Engineer: The target is the sulfur carrier protein ThiS from Fusobacterium: MKIILNGVEEEIEKEIILKEFIEKTSIEKNITLSGAVVLINDNLIKKDNWQDVTIKENDVVEVLVFVSGG

The starting binder is an antibody Fv: VH: QVQLVQSGAEVKKPGSSVKVSCKASGGTSRFAVYSWVRQAPGQGLEYLGEVATYDNEQNYNKKFKGRVTITADKSTSTAYMELSSLRSEDTAVYYCAREPFISIFTPEPEQYWGQGTMVTVSS VL: DVVMTQSPLSLPVTLGQPASISCRSSQSLDDDDGDTGLNWFQQRPGQSPRRLIYKGSNRASGVPDRFSGSGSGTDFTLKISRVEAEDVGVYYCMQSSGGTGTFGQGTKLEIK

Structure prediction before any mutation:
Amino acid sequence: MKIILNGVEEEIEKEIILKEFIEKTSIEKNITLSGAVVLINDNLIKKDNWQDVTIKENDVVEVLVFVSGG
Amino acid sequence: QVQLVQSGAEVKKPGSSVKVSCKASGGTSRFAVYSWVRQAPGQGLEYLGEVATYDNEQNYNKKFKGRVTITADKSTSTAYMELSSLRSEDTAVYYCAREPFISIFTPEPEQYWGQGTMVTVSS
Amino acid sequence: DVVMTQSPLSLPVTLGQPASISCRSSQSLDDDDGDTGLNWFQQRPGQSPRRLIYKGSNRASGVPDRFSGSGSGTDFTLKISRVEAEDVGVYYCMQSSGGTGTFGQGTKLEIK
């Protein structure tokens, strides 16, 4: 299935919990994402809710790490 | 490339308010953090606060105790800083900046600054 | 409030020689992820500030590799390995870990 991640088309095997997706992406890209700002379809998903949200086909996902924040 | 253009210089009386605008053009994401910094003549940099466009949360330097309001309009890519109850010690150049971010594909941690806006508070 | 203290406040340097600027914070700037909320900025005469270093030791885009940041906890250093004429200006450390940002007093770098 396909999603848009930071403006780039990405392929994922199946629907995935957002928290698991962030952890997997952090490992794959070798970048810390625990302090990231995450939006799905322009909606901010607070870190406490990452476990409660599932990424689905055609979702537009933005993962932003700001240099001043943590 | 992001460019930040600020509104023009202002001369104000004590007790009045000033609102400075900062229009951003360019960039790869409409989500941003805008911050405001000032510099009194011959002095160092002083942080005023910031606003995040993705949740409209604001953080302010406690020194200003509700005199500063920082907002952003995502549709026009414009940030605003309003300072009320002006005093002569508020005379400074006011800068806006857009917080850089690390893209997970192309990390380019650049910070863009406006040209500065001189605000003069005098009787 | 987090207090940031720089030293020296004035730094005359001979062209081609190294320069070192110290910054101390009143509390640790380290976070649980091992990142450090410490930034370095340069302000050349008559210009807006420019970020040099973020998260303690990372160079911002377009910053020459003669600039380096180091330190953790409460003690931080900016080094310039070989000072060039274009490096004249004021250098500020800034913490970004404590709710709102705080700048040090600035260090004026001059060519003697």

How does it sit?

Analyst: All structures and binding changes here are computer predictions, with nothing measured in a lab. H: and L: mark the binder's heavy and light chains, each numbered sequentially, and unprefixed residues are the target's.

CDR-H3 runs along the hydrophobic stretch from Leu64 to Val67, making backbone hydrogen bonds with Val65 and Val67. The other heavy-chain loops cover the area around Leu39, Asp42 and Leu44, while the light chain meets Thr32, Ser34, Val67 and Ser68.

Engineer: What happens with H:Arg30 to Lys and H:Ile104 to Val?

Analyst: H:Arg30 in CDR-H1 forms a salt bridge with Asp42, and H:Ile104 in CDR-H3 grazes the patch around Leu5, Leu33 and Val63. The prediction is essentially unchanged, so the start remains the current lead. Lysine keeps the salt bridge and valine rests against Leu5 and Leu33, both preserving the original chemistry.

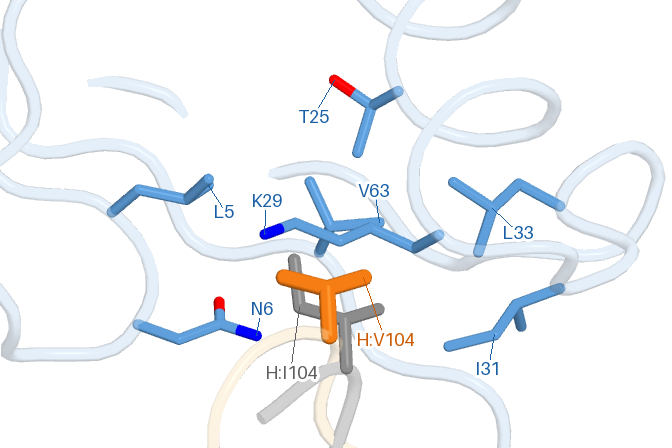
H:Ile104 to Val near Leu5, Leu33 and Val63, with the old side chain gray, the new one orange and target residues blue. The close-ups each come from a single predicted structure, whose polar contacts are dashed; the description keeps to bonds found in a majority of the models.

Engineer: And H:Tyr54 to Arg, L:Tyr54 to Asp and L:Lys55 to Thr?

Analyst: H:Tyr54 in CDR-H2 lies against Val37, Leu44 and Phe66. The framework's L:Tyr54 contacts Val67, which L:Lys55 in CDR-L2 brushes. This step comes out far behind in the prediction and is dropped. There is no reliable pose to read, though putting charges against hydrophobic surfaces is a plausible cause.

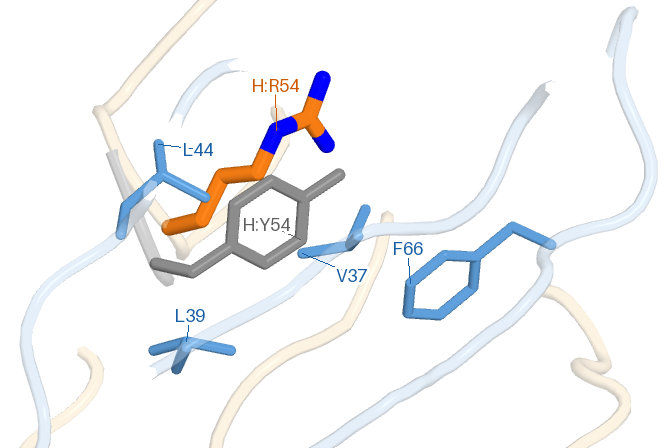
H:Tyr54 to Arg, with Val37, Leu39, Leu44 and Phe66.

Engineer: What about H:Ser29 to Ile with L:Tyr54 to Phe?

Analyst: H:Ser29 in CDR-H1 only skims Glu62, and L:Tyr54 sits on Val67. The predicted result is a tie, and neither is kept. Isoleucine finds no lasting contact, and H:Glu99 and H:Phe105 lose some of theirs. Phenylalanine still covers Val67, suggesting the hydroxyl is dispensable.

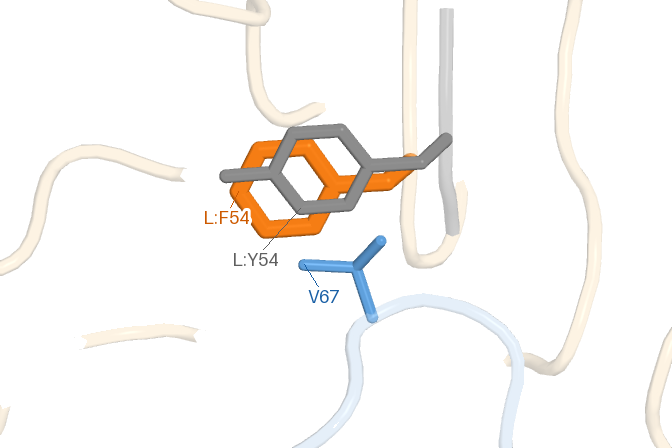
L:Tyr54 to Phe beside Val67.

Engineer: How do H:Phe31 to Val, H:Ile104 to Ala and H:Gln111 to Met fare?

Analyst: H:Phe31 in CDR-H1 touches Leu39, Asp42 and Glu62, H:Ile104 grazes its patch, and H:Gln111 in CDR-H3 has no stable partner. Together the substitutions are predicted to stabilize the complex, and this becomes the current lead.

The pose shifts. H:Ala104 makes a backbone hydrogen bond with Val63 and nestles against Val63 and Val65, while H:Phe105 gains Thr25, Ile31 and Val63. H:Val31 touches Leu39, and H:Met111 stays unengaged. The small alanine may let the loop settle closer, but its share isn't isolated.

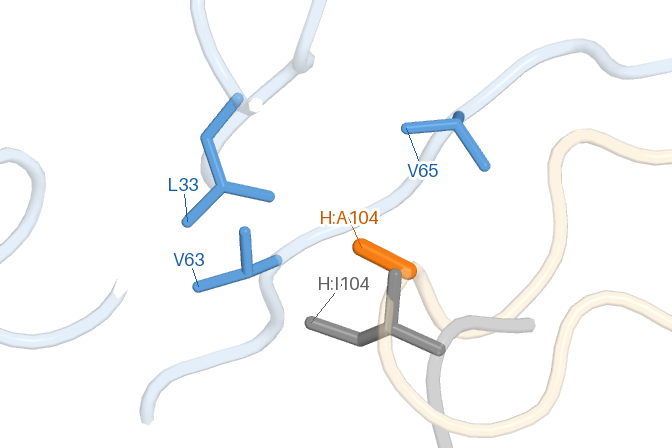
H:Ile104 to Ala near Leu33, Val63 and Val65, with the old binder laid onto the new pose.

Engineer: What does H:Ser103 to Asn do?

Analyst: This CDR-H3 serine hydrogen-bonds to Asn6. The substitution comes out ahead in the prediction and is carried forward. Asparagine keeps the bond and also packs against Asn6, so its larger polar side chain probably fits more snugly. Elsewhere, H:Ala104 gains Leu64 and H:Arg30 forms a salt bridge with Glu62.

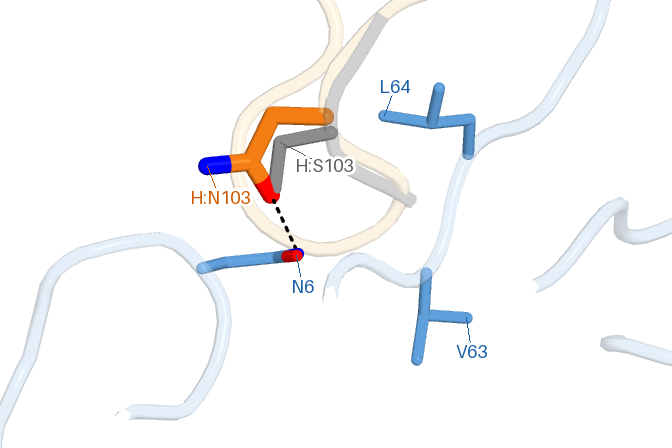
H:Ser103 to Asn, with Asn6, Val63 and Leu64.

Engineer: And H:Tyr54 to Trp, L:Asp33 to Ser and L:Ser96 to Asp?

Analyst: H:Tyr54 rests on Val37 and Leu44, L:Asp33 in CDR-L1 brushes Thr32, and L:Ser96 in CDR-L3 shares a backbone hydrogen bond with Gly70. The set is predicted to destabilize the complex greatly and is discarded.

Tryptophan keeps the same partners, L:Ser33 loses touch, and the Glu62 salt bridge goes. L:Asp96 adds contact with Gly69, including a hydrogen bond. Burying its charge against the target's tail may be costly, though the other substitutions could contribute.

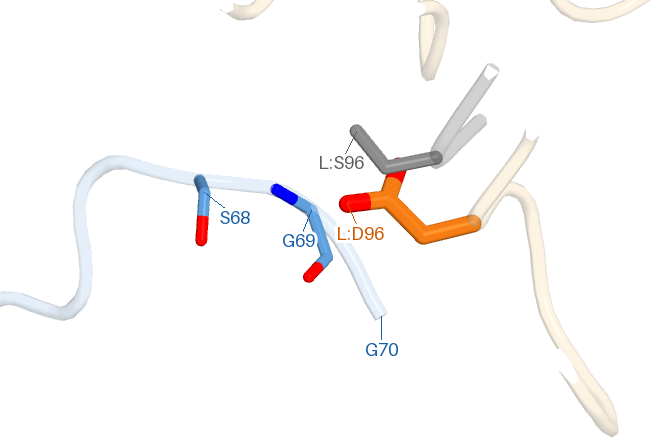
L:Ser96 to Asp beside Ser68, Gly69 and Gly70.

Engineer: What about H:Ala104 to Trp?

Analyst: The alanine lies against Val63, Leu64 and Val65, bonded to the Val63 backbone. Tryptophan falls far behind in the prediction, so alanine stays. The pose shifts, the ring reaches Thr25, Lys29 and Ile31, and the backbone bond disappears. That pairing apparently leaves no room for such bulk.

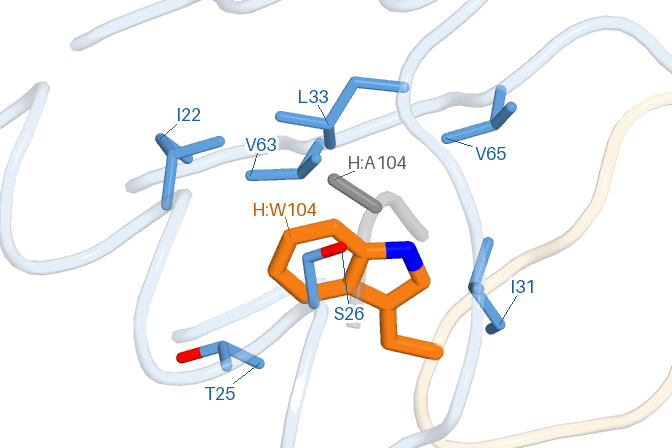
H:Ala104 to Trp near Thr25, Ile31, Val63 and Val65, with the old binder laid onto the new pose.

Engineer: And H:Phe105 to Ile?

Analyst: This CDR-H3 ring contacts Leu5, Asn6, Thr25, Lys29, Ile31 and Val63. The prediction hardly moves, and the current lead stands. Isoleucine retains only Leu5 and Lys29, so a smaller hydrophobic side chain seems to suffice.

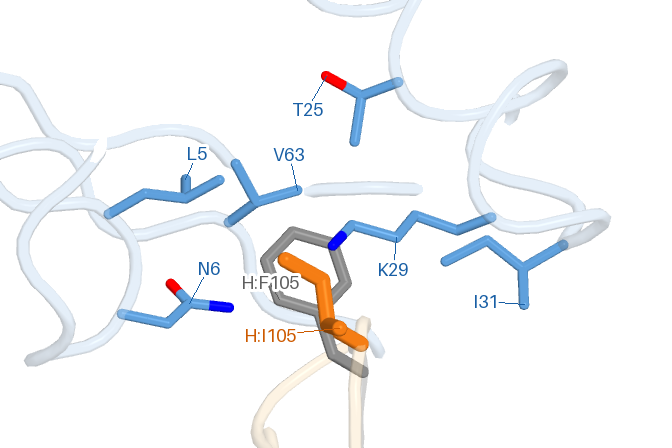
H:Phe105 to Ile among Leu5, Thr25, Lys29 and Ile31.

Engineer: What comes of H:Asn103 to Gln with H:Phe105 to Gln?

Analyst: H:Asn103 bonds to Asn6, and H:Phe105 occupies the patch just described. The pair is predicted to destabilize the complex severely and is not kept. H:Gln103 touches Asn6 and Leu64 without the hydrogen bond, H:Gln105 reaches Lys29 and Ile31, and H:Ala104 loses its packing from Val63 to Val65. Either the lost bond or a polar amide in a greasy patch could be responsible.

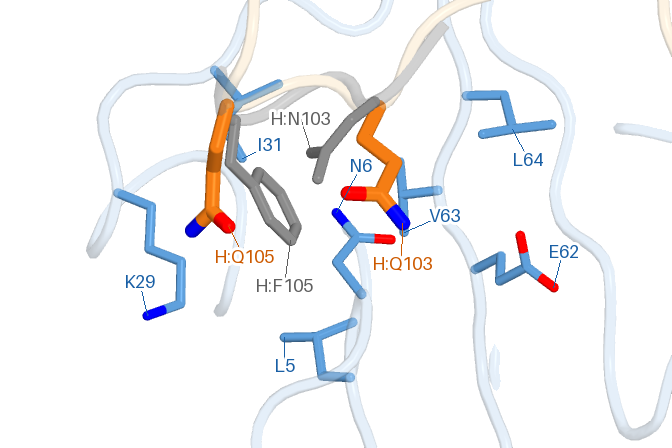
H:Phe105 to Gln and H:Asn103 to Gln, with Asn6, Lys29, Ile31 and Leu64.

Engineer: How about H:Val33 to Ile and H:Pro100 to Ser?

Analyst: H:Val33 in CDR-H1 leans on Phe66, which H:Pro100 in CDR-H3 only grazes. This step comes out behind in the prediction and is dropped. Isoleucine still meets Phe66, serine skims Val65 and Phe66, and H:Ala104 loses Leu64. The contacts explain little, though proline may help hold the loop's shape.

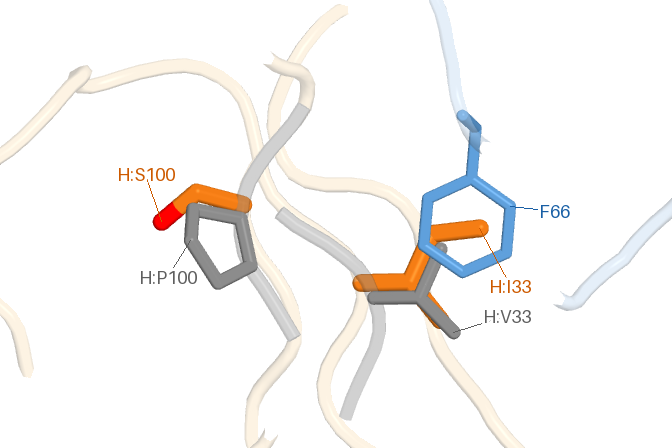
H:Val33 to Ile and H:Pro100 to Ser around Phe66.

Engineer: And L:Lys55 to Phe?

Analyst: The lysine now lies against Val67. Replacing it is predicted to destabilize the complex, so it stays. Phenylalanine also contacts Val67, and the heavy chain even gains contact with Gly70, so the contacts don't account for the loss.

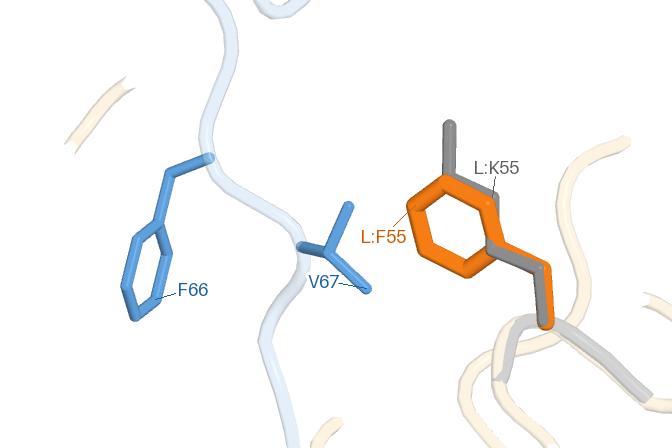
L:Lys55 to Phe near Phe66 and Val67, with the old binder laid onto the new pose.

Engineer: What do L:Asp31 to Ser and L:Ser96 to Val do?

Analyst: L:Asp31 in CDR-L1 brushes Gly70, and L:Ser96 bonds to that residue's backbone. They come out about level in the prediction, leaving the current lead in place. L:Ser31 has no lasting contact, and the Glu62 salt bridge is lost. L:Val96 trades the Gly70 bond for packing against Gly69, perhaps an even exchange.

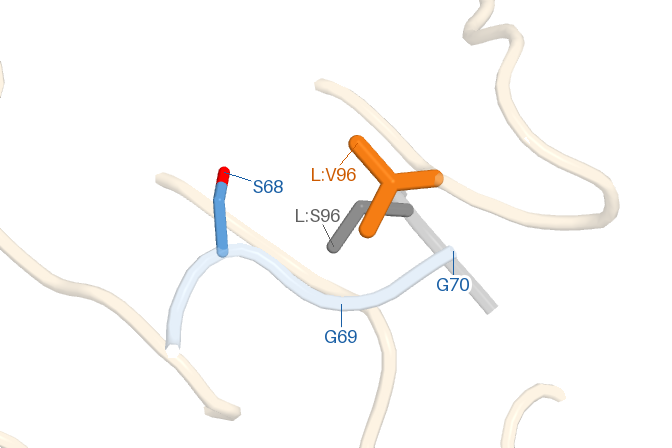
L:Ser96 to Val beside Ser68, Gly69 and Gly70.

Engineer: And H:Tyr54 to Trp, H:Asn103 to Trp and L:Lys55 to Met?

Analyst: The tyrosine covers Val37 and Leu44, the asparagine bonds to Asn6, and the lysine touches Val67. The prediction puts this step far behind, and it is discarded.

In a shifted pose, H:Trp54 adds Phe66 and L:Met55 hardly reaches Val67. H:Trp103 spreads over the patch around Leu5, Ile31 and Val63, while H:Ala104 loses its backbone bond to Val63. Bulk probably displaces the loop, although no substitution is tested alone here.

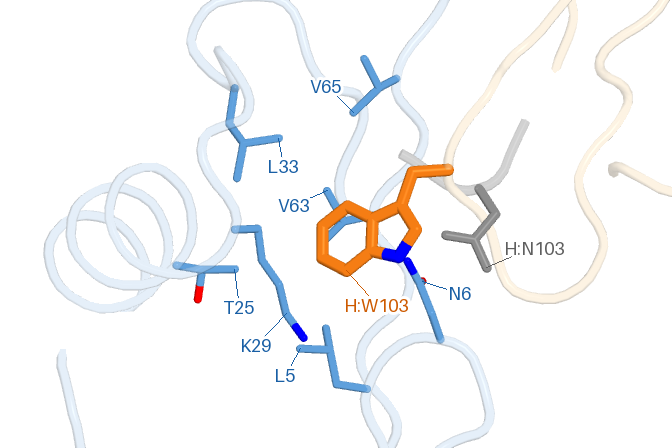
H:Asn103 to Trp among Leu5, Asn6, Val63 and Val65.

Engineer: What about H:Ile102 to Val, H:Ala104 to Val and H:Pro109 to Gly?

Analyst: All lie in CDR-H3. H:Ile102 and H:Ala104 pair with the backbones of Val65 and Val63 respectively, and H:Ile102 and H:Pro109 touch Val67. The combination is predicted to destabilize the complex and is dropped.

The backbone bonds survive and H:Val104 reaches Ile31 and Leu33, but H:Val102, H:Gly109 and L:Lys55 all lack contact with Val67. Uncovering that valine, or loosening the loop with glycine, may be the cost.

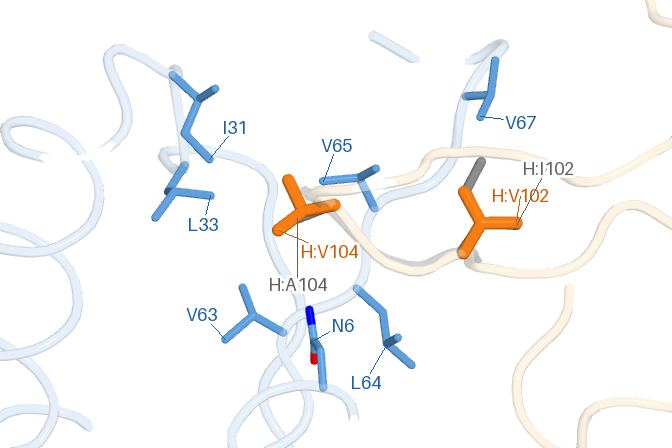
H:Ala104 to Val and H:Ile102 to Val, with Ile31, Leu33, Val63, Val65 and Val67.

Engineer: How do L:Gly37 to Phe and L:Ser96 to Gly fare?

Analyst: L:Gly37 in CDR-L1 has no stable partner, and L:Ser96 holds the Gly70 backbone. The pair comes out ahead in the prediction and joins the current lead. The new ring lies against Gly69 and Gly70, L:Gly96 keeps the backbone bond, and L:Asn39 gains a hydrogen bond to the Ser68 backbone. The target's glycines leave backbone exposed, which likely suits a flat ring, and removing the serine may make room.

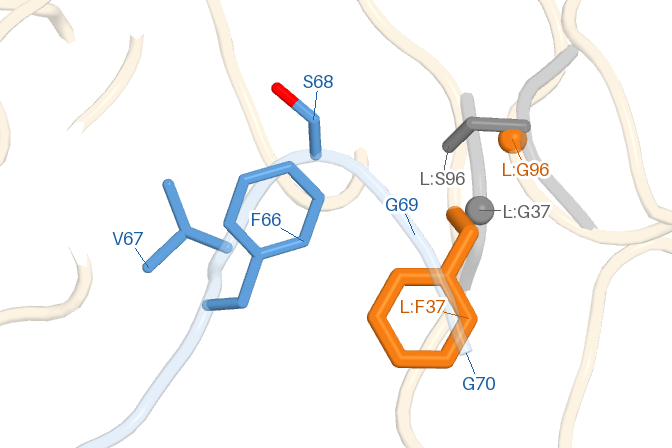
L:Ser96 to Gly and L:Gly37 to Phe near Ser68, Gly69 and Gly70, with the old binder laid onto the new pose.

Engineer: And H:Ile102 to Val with L:Asp33 to Tyr?

Analyst: H:Ile102 now packs against Val65 as well as pairing with its backbone, while L:Asp33 touches Thr32 and hydrogen-bonds to Ser34. This step is predicted to stabilize the complex, and both substitutions are kept. H:Val102 retains just the backbone bond. L:Tyr33 spans Thr32, Leu33 and Ser34, and L:Asp35 gains hydrogen bonds to Thr32 and Ser34. Broader coverage of that target loop is the likelier cause, though it isn't isolated.

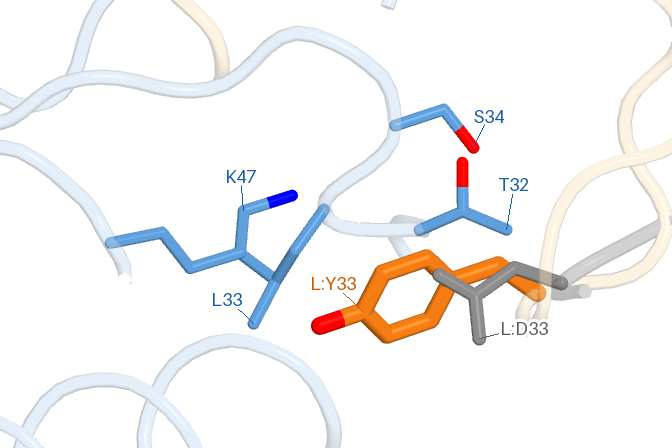
L:Asp33 to Tyr, with Thr32, Leu33 and Ser34.

Engineer: Which design is best overall?

Analyst: The current lead, which comes out far ahead of the start in the prediction, with a confidently modelled interface: VH: QVQLVQSGAEVKKPGSSVKVSCKASGGTSRVAVYSWVRQAPGQGLEYLGEVATYDNEQNYNKKFKGRVTITADKSTSTAYMELSSLRSEDTAVYYCAREPFVNAFTPEPEMYWGQGTMVTVSS VL: DVVMTQSPLSLPVTLGQPASISCRSSQSLDDDYGDTFLNWFQQRPGQSPRRLIYKGSNRASGVPDRFSGSGSGTDFTLKISRVEAEDVGVYYCMQGSGGTGTFGQGTKLEIK

It carries H:Val31, H:Val102, H:Asn103, H:Ala104, H:Met111, L:Tyr33, L:Phe37 and L:Gly96.

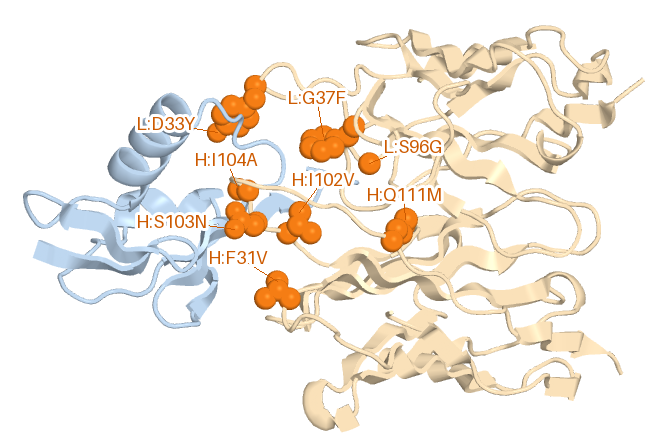
The whole final complex, with the target pale blue, the binder pale orange and side chains that differ from the start as orange spheres.

Engineer: So what does this target want from a binder?

Analyst: The predictions favor a CDR-H3 that pairs with the backbone of Val63 and Val65. That goes with a small residue at H:104, a compact hydrogen-bonding asparagine at H:103 facing Asn6, and a hydrophobic Phe or Ile at H:105. H:Phe101 covers Leu64 through Phe66, H:Pro109, L:Tyr54 and L:Lys55 surround Val67, and H:Tyr54 meets Leu44 while nearby acidic residues pair with Lys46.

On the light chain, they favor aromatic rings at L:33 and L:37, against the Thr32 to Ser34 loop and the glycine tail, with a small uncharged residue at L:96.

They disfavor tryptophan at H:104 and phenylalanine at L:55. Less certainly, since these come from combined substitutions, they disfavor larger residues at H:103, a polar one at H:105, charges at H:54, L:54 or L:96, and losing the prolines at H:100 and H:109. Extra side-chain contact does not appear to make up for disturbing the backbone pairing.